# Minibinder side chains against a Pseudomonas SPOR domain-containing protein

The target is a SPOR domain-containing protein from Pseudomonas.

Target sequence: MKGIIVMTCFAVALVGCSEEREVRNAVSEKLKDPGSATFQNEREVRKGLYCGEVNAKNSFGGYTGFQPYIVVNREERGLDAIVGDIEPWVVEGACQPDKLPKGVIAFMPIKPDAPDPSTSTPYWVTRVSVAGRSEWLLSNLEELHYPVFTEKSGDGVLRIFVGPWKKRESAEAQLAMLRVEMGVDGFVMMYKN

Starting binder: MSSFTATDFAKLVFDADIDPAELIRLFRAFEKANDPDDPETQREQRRMRNYFYVWLGLELEKQ

This is the structural model for those sequences.
Amino acid sequence: MKGIIVMTCFAVALVGCSEEREVRNAVSEKLKDPGSATFQNEREVRKGLYCGEVNAKNSFGGYTGFQPYIVVNREERGLDAIVGDIEPWVVEGACQPDKLPKGVIAFMPIKPDAPDPSTSTPYWVTRVSVAGRSEWLLSNLEELHYPVFTEKSGDGVLRIFVGPWKKRESAEAQLAMLRVEMGVDGFVMMYKN
Amino acid sequence: MSSFTATDFAKLVFDADIDPAELIRLFRAFEKANDPDDPETQREQRRMRNYFYVWLGLELEKQ
Repeated sequence: MKGIIVMTCFAVALVGCSEEREVRNAVSEKLKDPGSATFQNEREVRKGLYCGEVNAKNSFGGYTGFQPYIVVNREERGLDAIVGDIEPWVVEGACQPDKLPKGVIAFMPIKPDAPDPSTSTPYWVTRVSVAGRSEWLLSNLEELHYPVFTEKSGDGVLRIFVGPWKKRESAEAQLAMLRVEMGVDGFVMMYKN
Repeated sequence: MSSFTATDFAKLVFDADIDPAELIRLFRAFEKANDPDDPETQREQRRMRNYFYVWLGLELEKQ
């Protein structure tokens, strides 16, 4: 018996061979000699994320062994490949089924809730401590796409908020991320206009 | 030479035109320019790896 289970085709059988071909094409576009390419361990780790290994001739006409690749399906760019010369932590983090590092979610700005003027439901925010660096802090929060907004108090003090959210837990999670990633502190509070 | 930080790396994560291979190249450049045994270097590298995963997560959420 030598039943060869084609892991990649088996894993993506219902999506068809055209998607598998497109992934191979995206990888091949990054190679010096695409016509010599052989593939192994092809798999869709998550929807839109493909991993595997490819072996092809280098610019000297010699094979150097299988090297890893990652292909990401990007909404506006299509399939985008990174082939070979990849840091080990990239493959270890991205290409493990069910093991995308928990930190990915923890470090993302939490999408704010739109205020609903038809309700009196309180909104929650994270108020960030500025420690005398308000312009620098605001600029970096904006560039990292945190949902920031500001108010100037009656005494001229600039207040920096992140939010708003309907759930207190969202403001607490965002504060925890800001402490870890930016080294800033603050507190969660209810927000009214 | 200006110092490149994990915050600078994070700003590129939100660049719609960013090439993910460029993110890896910048990580390697930081790695080569800094002492791997320095705790601050290790912290910055950990932050850069996390921001690469943020980039990946943002792209995959568009699916």

All structures and binding outcomes here are computed predictions, untested by experiment.

## Helix 2 and the end of helix 3

The starting binder is the first baseline. With aspartate in place of Ile24 and tyrosine in place of Lys62, the design comes out far behind in the prediction. Ile24, in helix 2, rests on target Ile82 and Val90, and Lys62, in helix 3, on target Glu75. The variant cannot be placed reliably. A charge on a hydrophobic patch is a plausible cause, but neither mutation is tested alone.

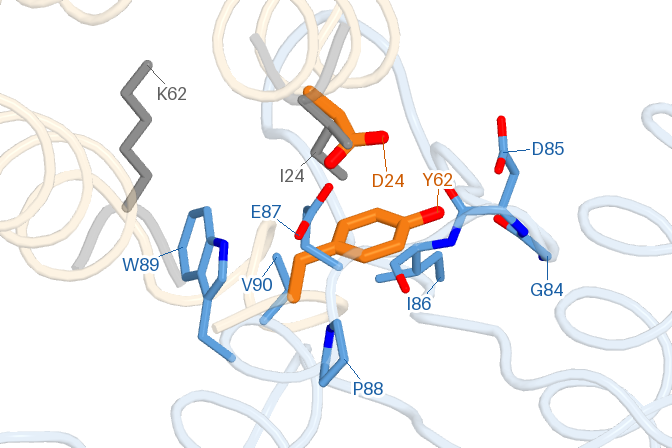
Aspartate in place of Ile24 and tyrosine in place of Lys62, overlaid on the earlier pose with target Asp85, Trp89 and Val90 (old side chains gray, new orange, target blue). These views use one predicted model apiece and draw its polar contacts as dashes; some don't hold up in repeat predictions, and the text doesn't count them.

## Helices 1 and 3

Arginine in place of Lys11, in helix 1, leaves predicted binding about the same. It keeps the salt bridge to target Glu143 but not the packing, so either positive side chain seems to serve. Lys11 stays.

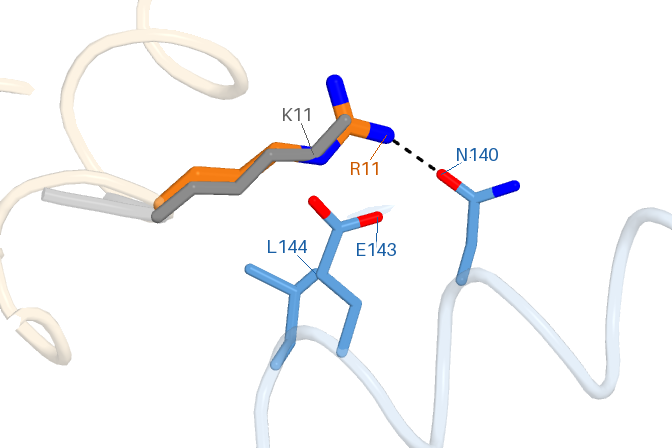
Arginine in place of Lys11, with target Glu143 and Leu144.

Tryptophan in place of Lys11, together with phenylalanine in place of Arg49, is predicted to impair binding severely. In the baseline, Lys11 pairs with target Glu143, and Arg49 of helix 3 lies against target Trp89. The variant has no dependable binding mode. Losing either positive charge could be responsible.

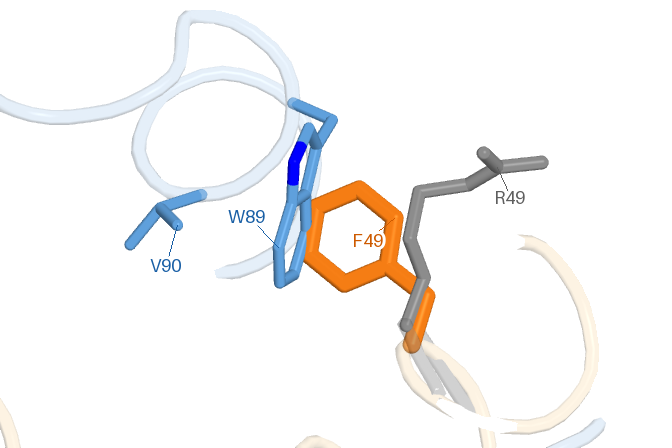
Phenylalanine in place of Arg49, overlaid on the earlier pose with target Trp89 and Val90.

A design with aspartate in place of Tyr51, in helix 3, falls far behind in the prediction. The tyrosine only grazes target Leu144 and Glu181, and the variant's placement is uncertain, so contacts explain little. Repulsion from Glu181 may contribute.

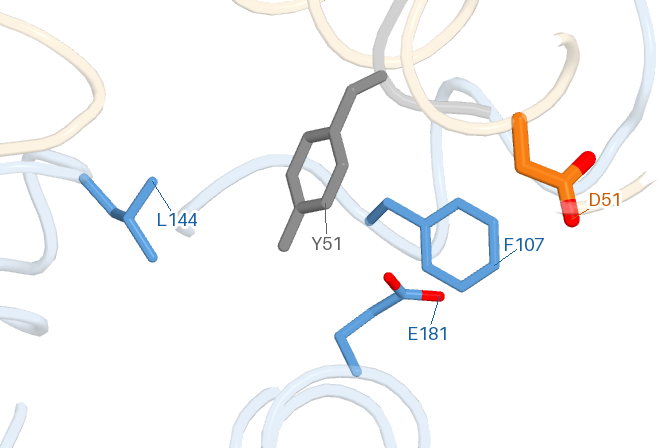
Aspartate in place of Tyr51, overlaid on the earlier pose with target Leu144 and Glu181.

Next door, phenylalanine in place of Asn50 is predicted to improve binding. Asparagine hardly reaches target Phe107 and Glu181, whereas the ring settles against target Gly103, Val104 and Phe107 as the binder shifts. Covering this nonpolar patch probably helps. This design becomes the baseline.

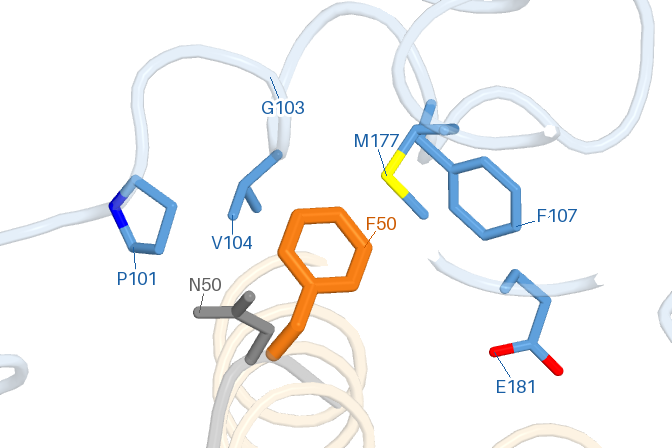
Phenylalanine in place of Asn50, with target Gly103, Val104 and Phe107.

## Around target Trp89 and Phe107

Leucine in place of Phe27, in helix 2, is predicted to diminish binding sharply. Phenylalanine spans target Glu87 and Trp89, while leucine reaches only Trp89. The broad ring apparently matters more than a new backbone hydrogen bond from binder Ala16 to target Arg74.

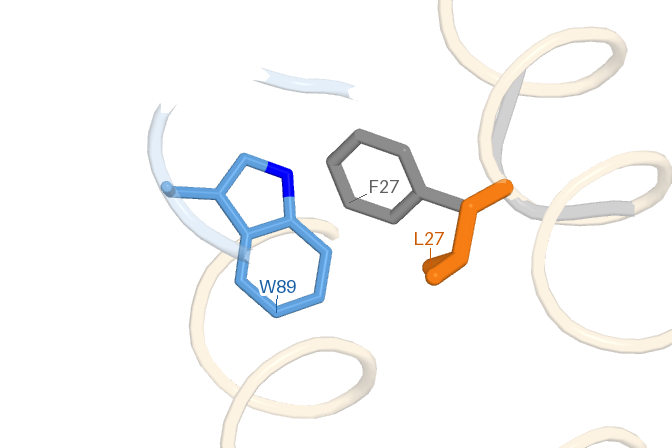
Leucine in place of Phe27 beside target Trp89, with the old binder overlaid on the new pose.

Combining lysine in place of Ala10 with alanine in place of Phe50 comes out level in the prediction. Ala10, in helix 1, has no lasting contact, but lysine forms a salt bridge with target Glu181. Ala50 retains target Phe107 and loses Gly103 and Val104. The binder moves, and its Tyr53 gains a hydrogen bond to the backbone of target Gly93. Gains may offset losses, and neither mutation is kept.

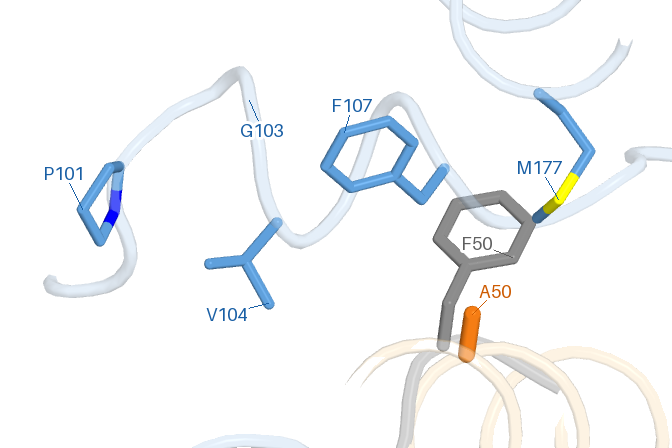
Alanine in place of Phe50, with target Gly103, Val104 and Phe107.

With glutamine in place of Tyr51, the design comes out behind in the prediction. Tyrosine has no steady partner in this baseline, whereas glutamine packs against target Glu181 and hydrogen-bonds to it, and the shifted binder gains hydrogen bonds elsewhere. These contacts do not explain the result. Since aspartate also fares poorly here, the ring may support the binder's own structure.

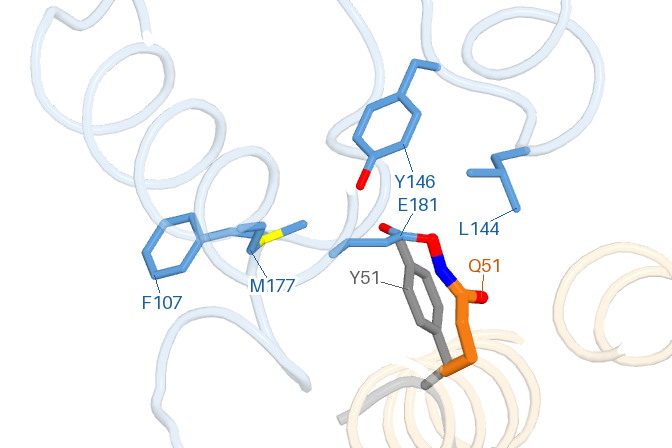
Glutamine in place of Tyr51, with target Leu144 and Glu181.

Glycine in place of Arg28, paired with arginine in place of Lys62, is predicted to impair binding greatly. Arg28, in helix 2, forms salt bridges with target Asp85 and Glu87, while glycine merely brushes Glu87. The binder shifts, and its Phe27 also leaves Glu87. Arg62 adds a salt bridge to target Glu75, but this and other new contacts do not compensate. Lost charge pairing and glycine's tendency to loosen helices are likely causes, though the mutations are not separated.

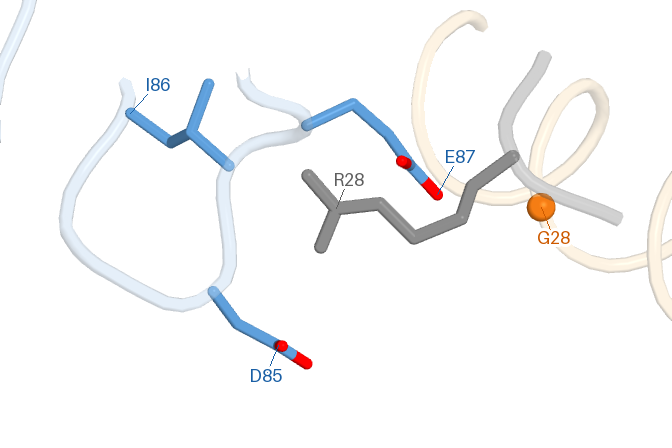
Glycine in place of Arg28, with target Asp85 and Glu87.

Arginine in place of Tyr53, in helix 3, puts the design behind in the prediction. Tyrosine nestles among target Trp89, Gly93, Leu100, Pro101 and Val104 and hydrogen-bonds to the Trp89 backbone. Arginine just skims Pro101, and binder Phe50 loses target Val104 as the pose changes. A flexible, charged side chain seems ill suited to this nonpolar site.

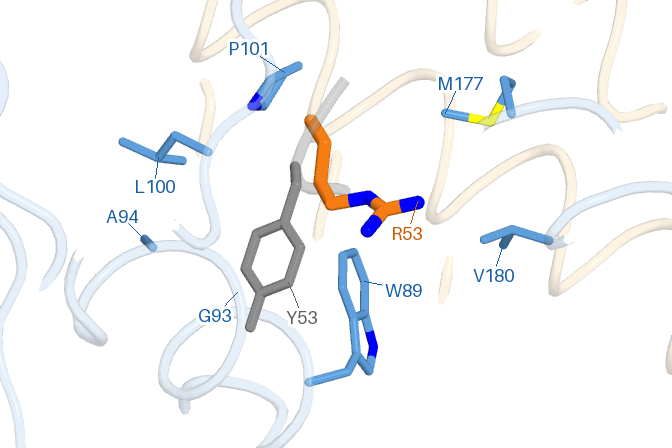
Arginine in place of Tyr53, with target Trp89, Gly93, Leu100 and Pro101.

## The start of helix 2 and the target strands

Phenylalanine in place of Ala21 is predicted to diminish binding greatly. Alanine lightly touches target Ile82, while the ring presses on target Lys30, Ala81 and Ile82. Elsewhere, binder Gln63 gains a hydrogen bond to target Asn73, and binder Phe50 loses target Val104. The contacts give no clear explanation, although the bulk may disturb the wider fit.

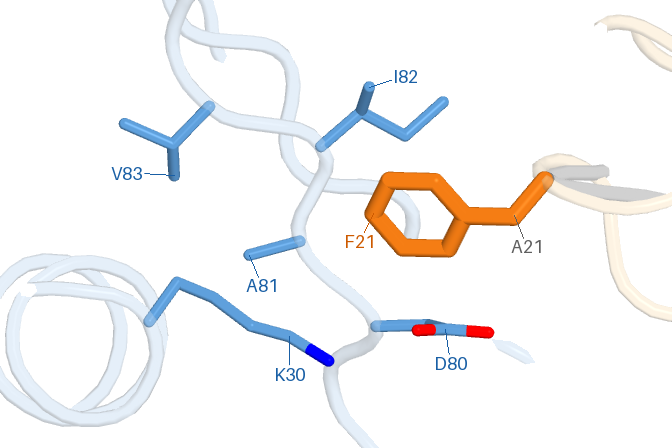
Phenylalanine in place of Ala21 beside target Lys30, Ala81 and Ile82, with the old binder overlaid on the new pose.

Methionine in place of Pro20 is predicted to boost binding. Proline sits on target Asp80 and Ile82. Methionine keeps these, extends to target Ile70, Val72 and Ala81, and makes a backbone hydrogen bond to Asp80. Its flexible nonpolar chain and its backbone NH, which proline lacks, plausibly suit these strands. That seems to outweigh the loss of binder Ile24's contact with target Ile82, Phe27's with target Glu87, and Arg28's salt bridge to target Asp85. Met20 joins Phe50 in the baseline.

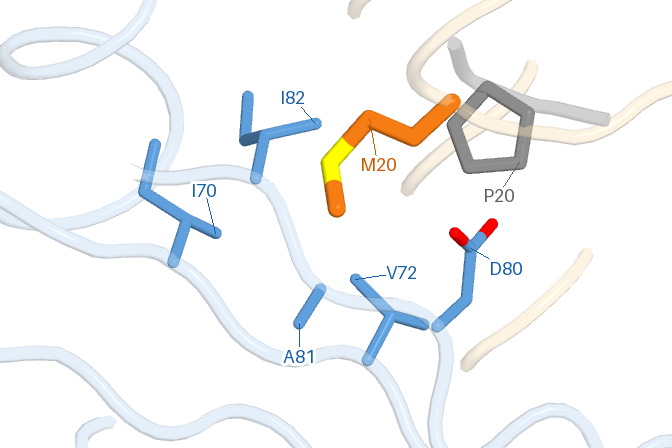
Methionine in place of Pro20 beside target Ile70, Val72, Asp80 and Ile82, with the old binder overlaid on the new pose.

## Helix 3 and the loop before helix 2

Predicted binding is essentially unchanged by phenylalanine in place of Tyr53. The hydrogen bond to target Trp89 disappears, but the ring still meets target Trp89, Gly93 and Val104, trading Leu100 for Met108. Binder Arg28 regains its salt bridge to target Asp85. The hydroxyl appears dispensable, and the baseline stands.

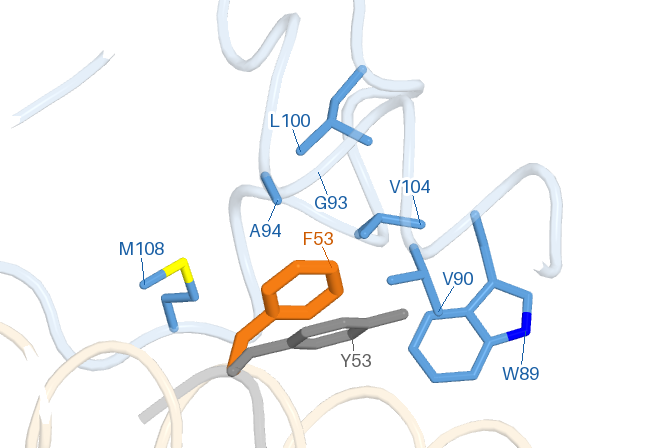
Phenylalanine in place of Tyr53, with target Trp89, Val104 and Met108.

When leucine in place of Gln45 accompanies phenylalanine in place of Tyr53, the design comes out ahead in the prediction. Phe53 keeps tyrosine's packing partners without its hydrogen bond, and binder Asp15 gains contact with target Tyr123. Because Phe53 alone is neutral, the gain points to Leu45, by itself or in combination. Neither residue at position 45 steadily touches the target, so leucine may act indirectly, perhaps by stabilizing helix 3. Both mutations enter the baseline.

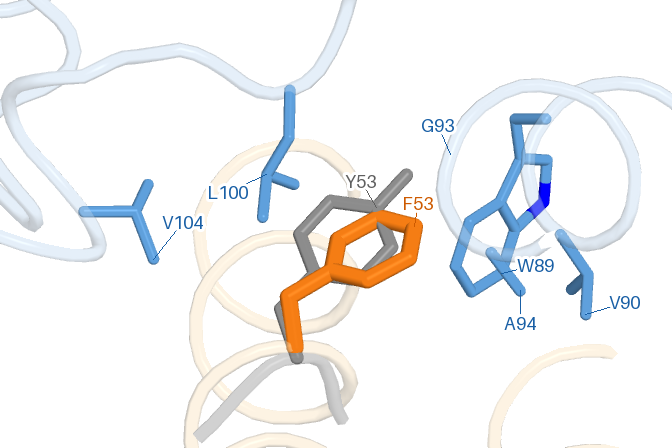
Phenylalanine in place of Tyr53, with target Trp89, Gly93, Leu100 and Val104.

Glutamine in place of Asp19, along with tyrosine in place of Glu44, is predicted to impair binding. The loop mutation removes a like charge near target Asp80, leaving only faint contact with it and target Arg74. In helix 3, Glu44 grazes target Phe149, and tyrosine finds no stable partner. The binder shifts: its Thr7 and Ala10 leave target Pro164, and its Lys11 exchanges target Tyr123 for His145. This rearrangement may cost more than the relieved repulsion and new hydrogen bonds return. Neither mutation can be singled out, and neither is kept.

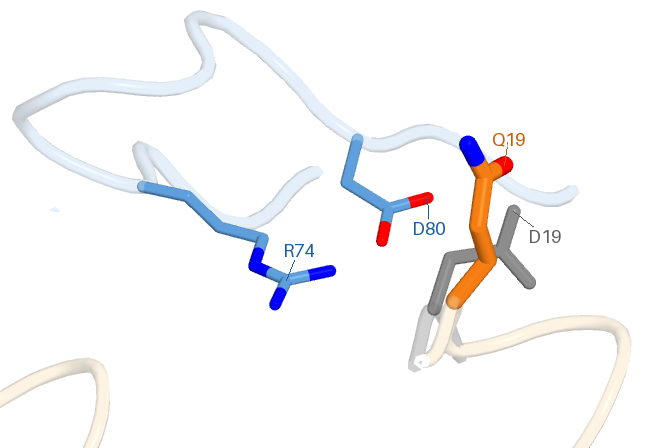
Glutamine in place of Asp19 beside target Arg74 and Asp80, with the old binder overlaid on the new pose.

## The whole interface

The best design in this ranked series carries Met20, Leu45, Phe50 and Phe53. It has a confidently modelled interface and comes out far ahead of the starting binder in the prediction.

Its sequence: MSSFTATDFAKLVFDADIDMAELIRLFRAFEKANDPDDPETQRELRRMRFYFFVWLGLELEKQ

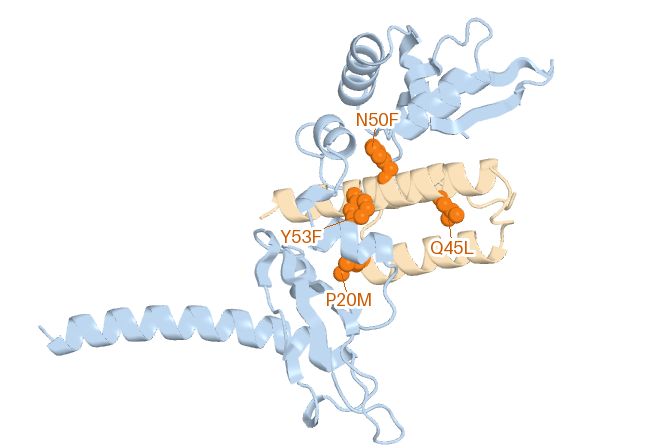
The final complex, with the target pale blue, the binder pale orange and side chains that differ from the start as orange spheres.

The predictions favor a flexible nonpolar side chain at binder position 20, against the target strands, and aromatic rings at 27 and 53, beside target Trp89. They also favor phenylalanine at 50 and tyrosine at 51. Both meet target Pro147 in the final model, where Phe50 also touches target Val104 and Trp165. Leucine is preferred at 45, at least alongside Phe53.

Paired mutations suggest, less firmly, keeping binder position 24 hydrophobic against target Val90, retaining Arg28 opposite target Asp85 and Glu87, and not replacing both Lys11 and Arg49 with aromatics. The predictions disfavor a bulky ring at binder position 21, leucine at 27, smaller polar residues at 51 and arginine at 53, even where such mutations add contacts.